The target was the ATP synthase epsilon chain of Wigglesworthia glossinidia brevipalpis.

Target sequence: MNNKFYQLTVISAENFIFSNLVKKSNITGSEGNLGILPGHAPLITKIKPGLIHIISSKNIEEYIYLSGGILEINSNVVTVLADTAIRGKEIDEKKAIESKKNAEELILKSKERHEYIRAVIELSKAIAKLRVCKLSNK

Starting nanobody, numbered sequentially along the chain: QLQLVESGGGLVQAGGSMRLSCAASGSISSDPMGWHRQAPGKQRELVAAIGRRRIYYDDSVKGRFTISRDNTKNTVYLQMNSLKVEDTAVYYCARVARRGSRLRIYWGQGTQVTVSS

Modelled complex:
């Protein structure tokens, strides 16, 4: 019998960030949205800097910043493995604004392809953090 | 090859105590590690986890269970006190570690914990 909920766990390289029953979640990144409902087909995919929007079994909404990583869905268990994951209420907005500015400057000053690519990735991460701050404070 | 071996499970009366161990084949250093459990017919759930700076407990076990680690033995422990029949499950150890450039979660085989009334 299909459940109304599934187990969602969000893990970073250093900590477990979220683990609970949820009704649905949505992972949003530069490449679009992925909605996850109970009974979702098995999936393993890479995710880029962005966020996950969570609606818990108790109808509590939360936004979590994801630096990128791996999403795994199997048998009503969903695991997000991210290098960095930060709950929206814990994000330091001033630091994220500074990171955005620094990344923009590096993009302009980069003389090598690897420096440019790294700076673009850092910009994406900063933008995602700022978006999560905005959504979490509505 | 990363391997995790759980031990310490068995039969215990309600109100009793039990300690689970999870031995890793290599250094666990500061890798996030945790204990999950799965009762028959139910979804696997995170019970306790230990990371670099944080320890997590599910609300159902707070105050009764304690997770700890000994890096010199590459072992994570779950001390379970005041056990309830509802704690009956297979307990799995989990470790988050990098393989190449990607994070992976590694699972043990599980150890059965049965709490009788």
């Amino acid at each position: 019998m299909n459940n109304k909920f599934y187990q969602l766990t969000v893990i970073s390289a250093e900590n477990f960030i979220f683990s609970n029953l949820v009704k649905k979640s949505n992972i949003t990144g530069s490449e679009g949205n992925l909605g996850i409902l109970p009974g979702h087909a098995p999936l393993i995919t890479k995710i880029k800097p962005g966020l996950i929007h969570i609606i818990s079994s108790k109808n509590i909404e939360e936004y979590i910043y994801l630096s990128g990583g791996i999403l795994e869905i199997n048998s009503n268990v969903v695991t997000v493995l991210a290098d960095t994951a930060i709950r929206g209420k814990e994000i330091d907005e001033k630091k994220a604004i500074e990171s955005k500015k620094n990344a923009e400057e590096l993009i302009l000053k980069s003389k090598e392809r690897h420096e440019y690519i790294r700076a673009v990735i850092e910009l994406s991460k900063a933008i995602a953090k700022l978006r999560v701050c905005k959504l979490s404070n509505k | 090859q990363l391997q995790l071996v759980e031990s310490g499970g068995g039969l215990v009366q309600a109100g009793g105590s039990m300690r689970l161990s999870c031995a890793a084949s290599g250094s666990i250093s500061s890798d996030p590690m945790g204990w999950h459990r799965q009762a028959p017919g139910k979804q696997r759930e995170l019970v306790a986890a230990i990371g670099r700076r944080r320890i997590y407990y599910d609300d159902s076990v707070k105050g009764r269970f304690t997770i700890s680690r000994d890096n010199t033995k590459n072992t994570v422990y779950l001390q379970m006190n005041s056990l309830k029949v509802e704690d009956t499950a297979v307990y799995y150890c989990a470790r988050v570690a990098r393989r190449g450039s990607r994070l992976r979660i590694y699972w043990g085989q599980g150890t059965q914990v049965t709490v009788s009334s």

Every structure and binding outcome here came from prediction, not measurement.

The first mutant carried P32F in CDR1, and predicted binding moved downward. Neither it nor the starting nanobody could be placed reliably on the target, so no contact explained the decline. Pro32 stayed.

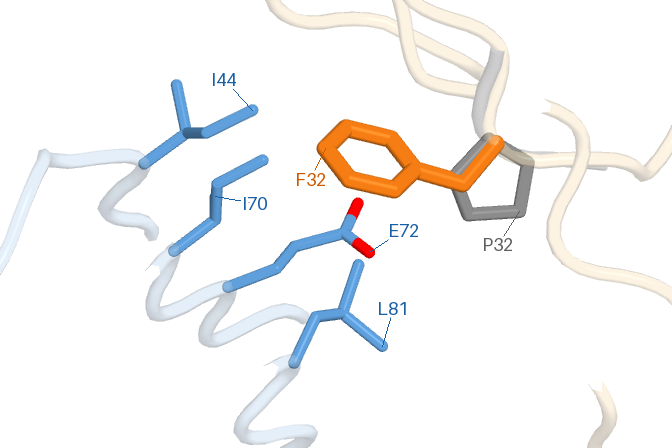
P32F near target Ile44, Ile70, Glu72 and Leu81, with the old binder laid onto the new pose, the old side chain gray, the new one orange and target residues blue. Dashes in these pictures mark polar contacts in a single prediction; a bond that most other predictions lack is treated as absent in the text.

Of the starting sequence and the CDR3 mutant R102I, the better predicted binder was the mutant. The nanobody now took a defined position, with Ile102 grazing target Ile70. A nonpolar side chain may have suited that neighbor better than a charged one, though so light a contact hardly explained the gain. This mutant became the parent sequence, the base for further mutations.

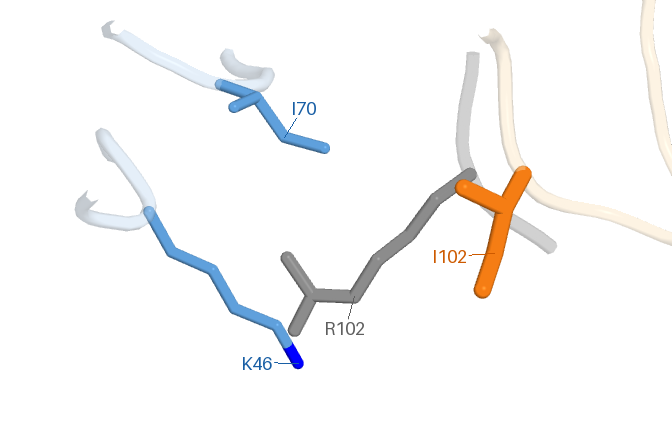
R102I beside target Lys46 and Ile70.

With G34V in CDR1, predicted binding weakened. Gly34 had made no consistent contact with the target, yet valine left the binding mode uncertain. The site may have lacked room for a branched side chain, and glycine was retained.

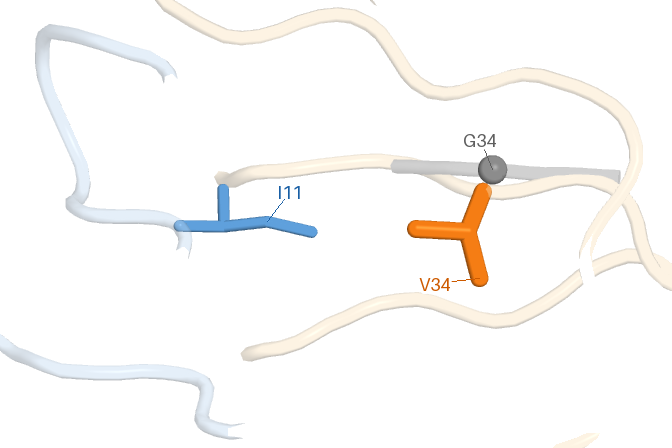
G34V near target Ile11, with the old binder superimposed on the new pose.

For R104E in CDR3, the direction of predicted binding was downward. Arg104 had only brushed target Leu81, and after the charge reversal the nanobody had no reliable placement. That faint contact did not account for the loss. The parent sequence kept arginine.

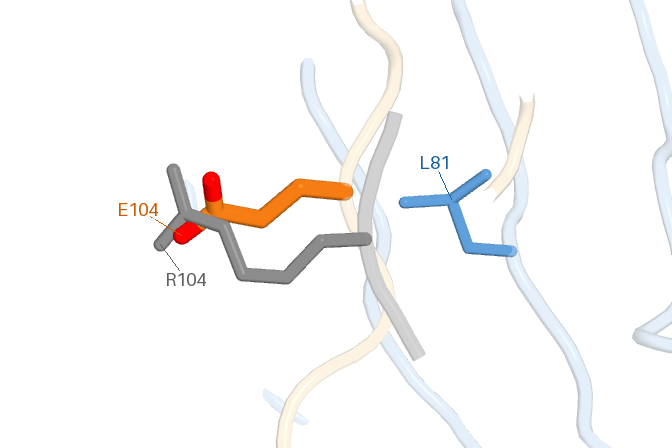
R104E beside target Leu81.

Between the parent sequence and R52K/S101G/R104Y, the prediction favored the parent. In CDR2, Arg52 had rested against target Glu14 and made hydrogen bonds involving the backbone with Glu14 and Asn15. In CDR3, Ser101 had no lasting contact and Arg104 only a marginal one. The mutant could not be placed with confidence and was dropped, with no single mutation identifiable as the cause.

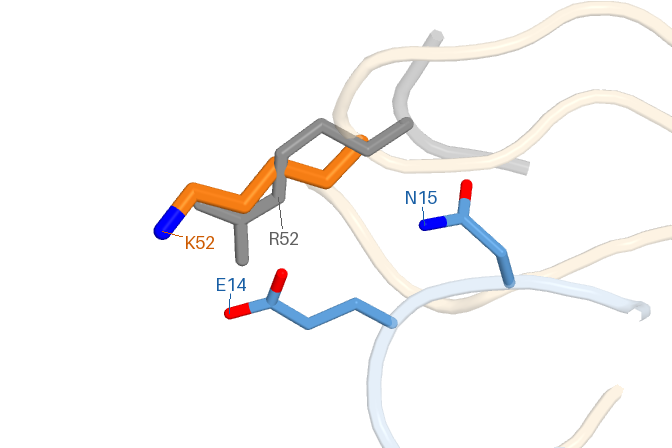
R52K, from the triple mutant, beside target Glu14 and Asn15.

With R52A, modelled binding weakened. The complex again became uncertain, and Arg52 stayed. Alanine could in principle preserve the backbone hydrogen bonds to target Glu14 and Asn15, which suggested that the long side chain lying against Glu14 also mattered.

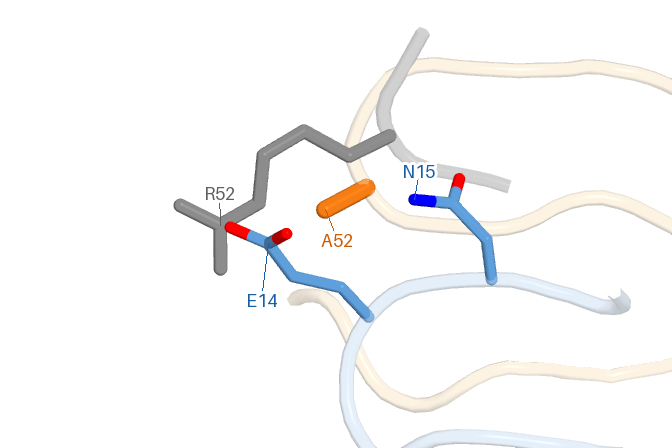
R52A beside target Glu14 and Asn15.

D31S in CDR1 moved predicted binding in neither direction. Neither aspartate nor serine engaged the target consistently. Elsewhere, binder Gln43 exchanged its packing against target Asn76 for contact with Asn2 and a hydrogen bond to the Gln7 backbone, while binder Arg53 lost its backbone hydrogen bond to target Asn15. The mutation was not carried forward.

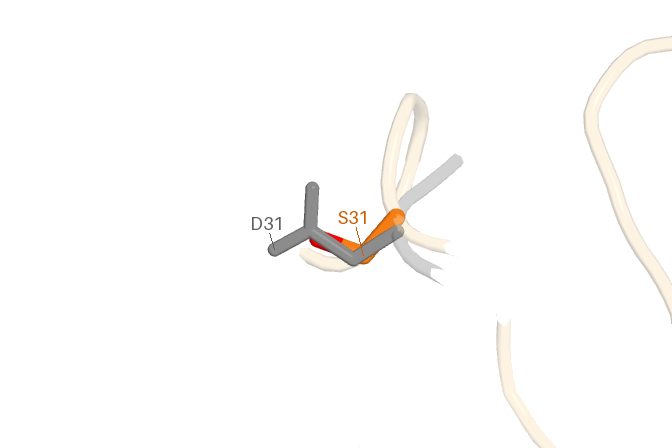
D31S, with no target residue near enough to be drawn.

Of the parent sequence and R52K/Y56M/A97V, the mutant was the better predicted binder by far. Lys52 preserved the arginine's contacts with target Glu14 and Asn15 and added a salt bridge to Glu14. Also in CDR2, Tyr56 had leaned on target Ser19 and hydrogen-bonded to its backbone, whereas Met56 lay against Phe16 and Ile17, a plausible match for a flexible, nonpolar side chain. Position 97 in CDR3 made no stable contact before or after, and binder Gln43 gained a hydrogen bond to the target Gln7 backbone.

The salt bridge and the hydrophobic packing may both have helped, but no mutation was isolated, and R52K had earlier appeared in a losing combination. All three entered the parent sequence.

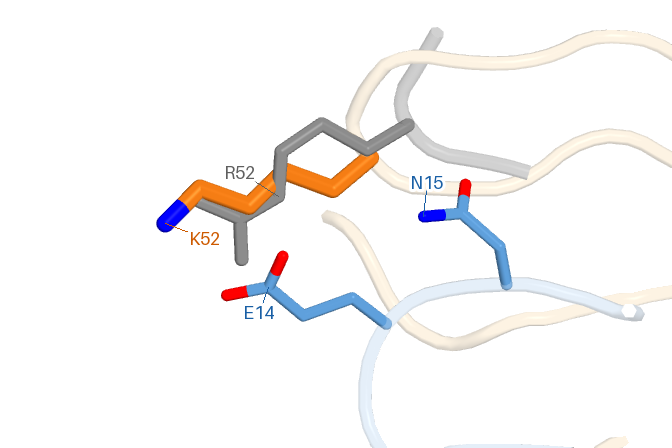
R52K, as part of R52K/Y56M/A97V, beside target Glu14 and Asn15.

With I105R in CDR3, predicted binding improved. Ile105 had only skimmed target Ile11 and Leu81. Arginine packed against target Thr79, hydrogen-bonded to it and formed a salt bridge with Glu72, so its length and charged tip probably reached polar partners that isoleucine could not use. Binder Pro32 also gained contact with target Ile11, while binder Gln43 lost its bond to target Gln7. The mutation was kept.

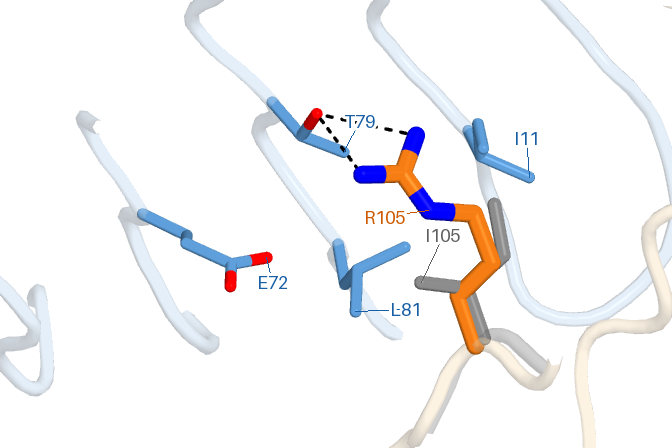
I105R among target Ile11, Glu72, Thr79 and Leu81.

G34I sent predicted binding sharply downward. Gly34 by then lay just within reach of target Phe16, and isoleucine left the nanobody without a dependable binding mode. As with valine, added bulk probably crowded a place where the two proteins needed to approach closely. Glycine stayed.

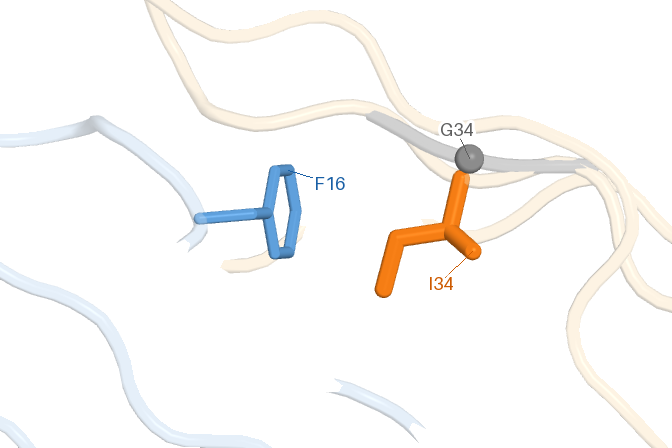
G34I near target Phe16, with the old binder laid onto the new pose.

Between the parent sequence and the CDR2 mutant R53T, the prediction favored the mutant. Threonine gave up the arginine's salt bridge to target Glu14, but kept the backbone hydrogen bond to Asn15 and added another hydrogen bond to that residue. With binder Lys52 already paired to Glu14, a short polar side chain may have been more useful than another positive charge. Thr53 joined the parent sequence.

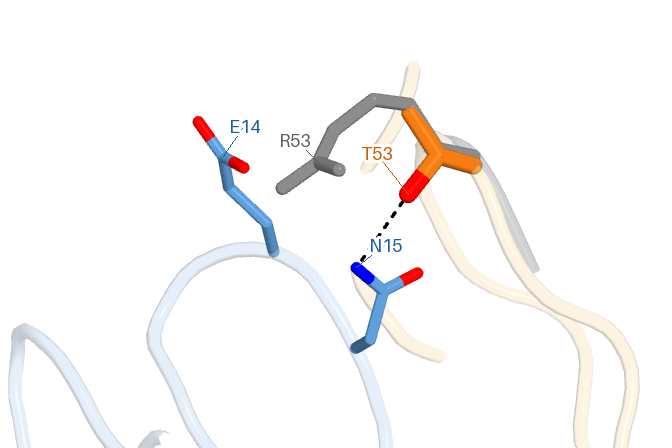
R53T beside target Glu14 and Asn15.

With S30N/S101G/R105I, predicted binding held about steady. Position 30 in CDR1 grazed target Glu14 either way, and position 101 still had no regular partner. In this parent, Arg105 contacted target Thr79 but no longer showed the Glu72 salt bridge, and the returning isoleucine packed against target Leu81 instead. That exchange may have been roughly even, or the other mutations may have offset a loss. The parent sequence was unchanged.

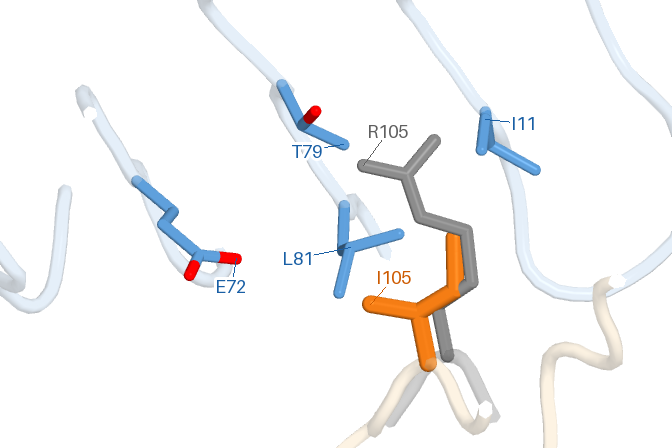
R105I among target Ile11, Glu72, Thr79 and Leu81.

For T53V/M56L/R105I, the direction of predicted binding was steeply downward. Val53, lacking a hydroxyl, kept only the backbone hydrogen bond to target Asn15. Leu56 touched target Phe16 and Phe18 but missed Ile17, which methionine had also reached, and Ile105 again traded target Thr79 for Leu81. Among other changes, binder Arg54 came near the like charge of target Arg87, and binder Pro32 and Val96 lost contact with target Ile11 and Leu81, respectively. Several losses probably added up, and the mutant was set aside.

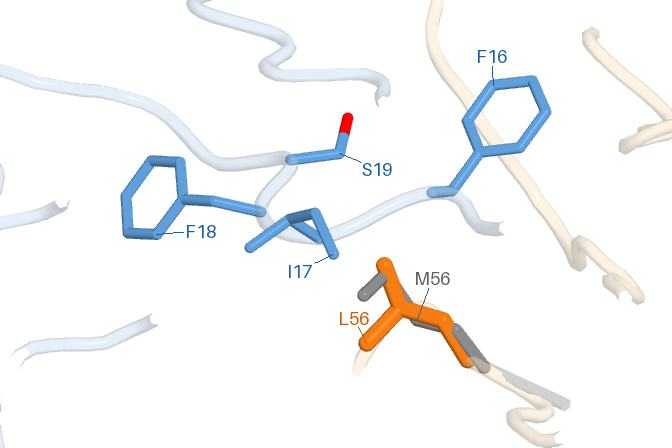
M56L, from the triple mutant, beside target Phe16, Ile17, Phe18 and Ser19.

Of the parent sequence and the CDR3 mutant V96Y/L103M/R105H, the parent was by far the better predicted binder. Val96 had rested on target Ile11 and Leu81, whereas Tyr96 hydrogen-bonded to Thr9 and spread over Thr9, Ile11, Phe16 and Thr79. Leu103 had covered target Ala13, Leu81 and Ala82, while Met103 lay on Ile11, Thr79 and Leu81. His105 lost the hold on target Thr79 and merely brushed Val77.

The whole nanobody shifted, separating its Pro32 from target Ala13 and Asn15 and its His36 from target Phe16. Target Glu14 gained a hydrogen bond from binder Ser30 but also came near the negative charge of binder Asp31. The new contacts apparently did not repay the disturbed fit, and none of the mutations was kept.

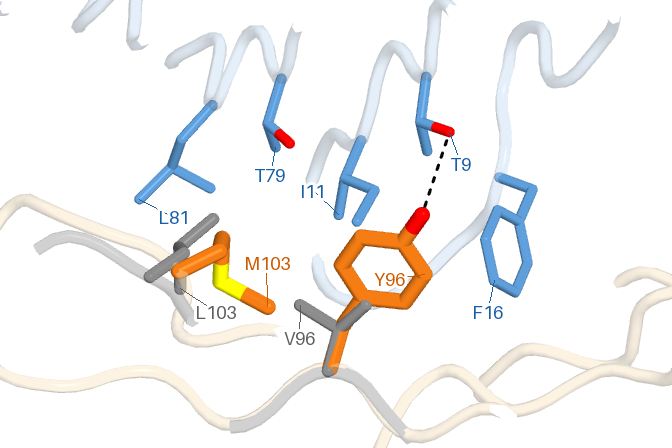
L103M and V96Y among target Thr9, Ile11, Phe16, Thr79 and Leu81, with the old binder superimposed on the new pose.

With V96Y alone, predicted binding weakened. Tyrosine kept the valine's contacts with target Ile11 and Leu81 and added Phe16, and binder Gln43 gained contacts around target Asn76. However, binder Pro32, His36 and Leu46 lost their packing against target Ile11, Phe16 and Ser19, respectively. The large ring seemed to gain its place at the expense of other interface residues, and Val96 stayed.

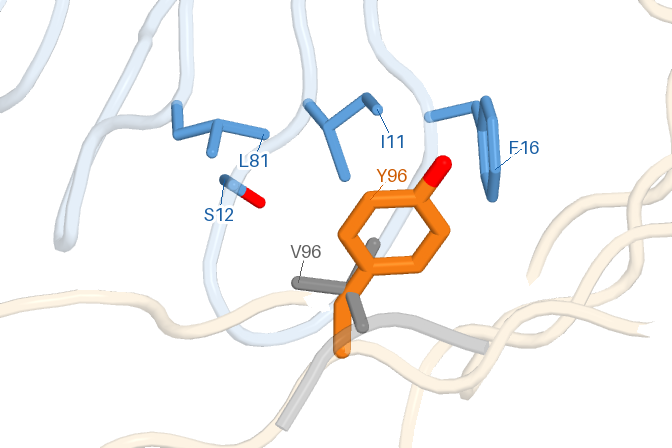
V96Y among target Ile11, Ser12, Phe16 and Leu81.

M56L alone moved predicted binding downward. Methionine had spanned target Phe16, Ile17 and Phe18, while leucine reached only Phe16. Binder Val96 also slid from target Leu81 to Phe16, and binder Pro32 lost target Ile11. The unbranched methionine probably followed this stretch of the target better, and it was retained.

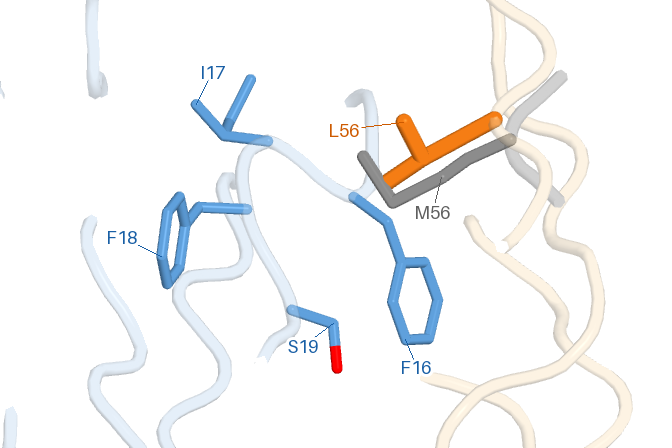
M56L beside target Phe16, Ile17, Phe18 and Ser19.

The best design overall carried R52K/R53T/Y56M/A97V/R102I/I105R. It had a confidently modelled interface and was predicted to bind far better than the starting nanobody.

Final sequence: QLQLVESGGGLVQAGGSMRLSCAASGSISSDPMGWHRQAPGKQRELVAAIGKTRIMYDDSVKGRFTISRDNTKNTVYLQMNSLKVEDTAVYYCARVVRRGSILRRYWGQGTQVTVSS

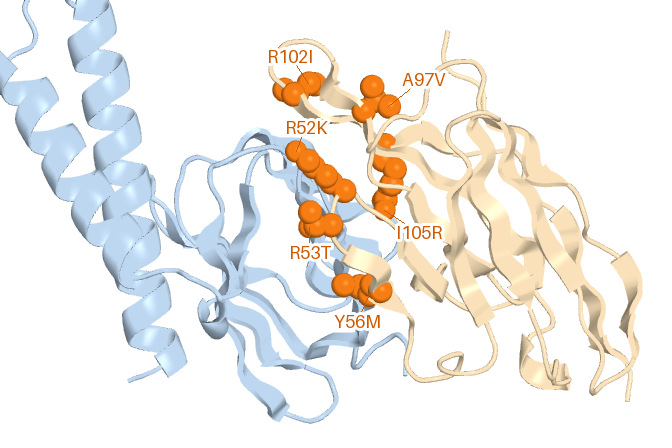
The whole final complex, with the target pale blue, the binder pale orange and side chains that differ from the start as orange spheres.

The predictions favored a binder that covered the target's hydrophobic surface around Ile11, Phe16 and Leu81 with modestly sized nonpolar side chains: Pro32, Val96 and Leu103, with a flexible Met56 along target Phe16 to Phe18. Binder His36, Leu46 and Ala49 completed the packing around Phe16, and isoleucine was preferred to arginine at binder position 102, next to target Ile70.

For the polar contacts, they favored a long, positive side chain at binder position 52 against target Glu14 and a small hydroxyl-bearing one at 53 against Asn15, supported by backbone hydrogen bonds. Binder Arg54 and Arg98 formed salt bridges with target Glu90 and Asp83, respectively, though neither was varied. Arginine at 105, against target Thr79, beat isoleucine as a single mutation, although isoleucine was tolerated in one combination.

The predictions argued against branched side chains in place of binder Gly34, aromatic bulk at 96, alanine at 52 and leucine at 56. Phenylalanine at 32 and glutamate at 104 were also disfavored, without a clear structural reason. Extra contacts from a larger residue were no advantage when the surrounding fit was lost.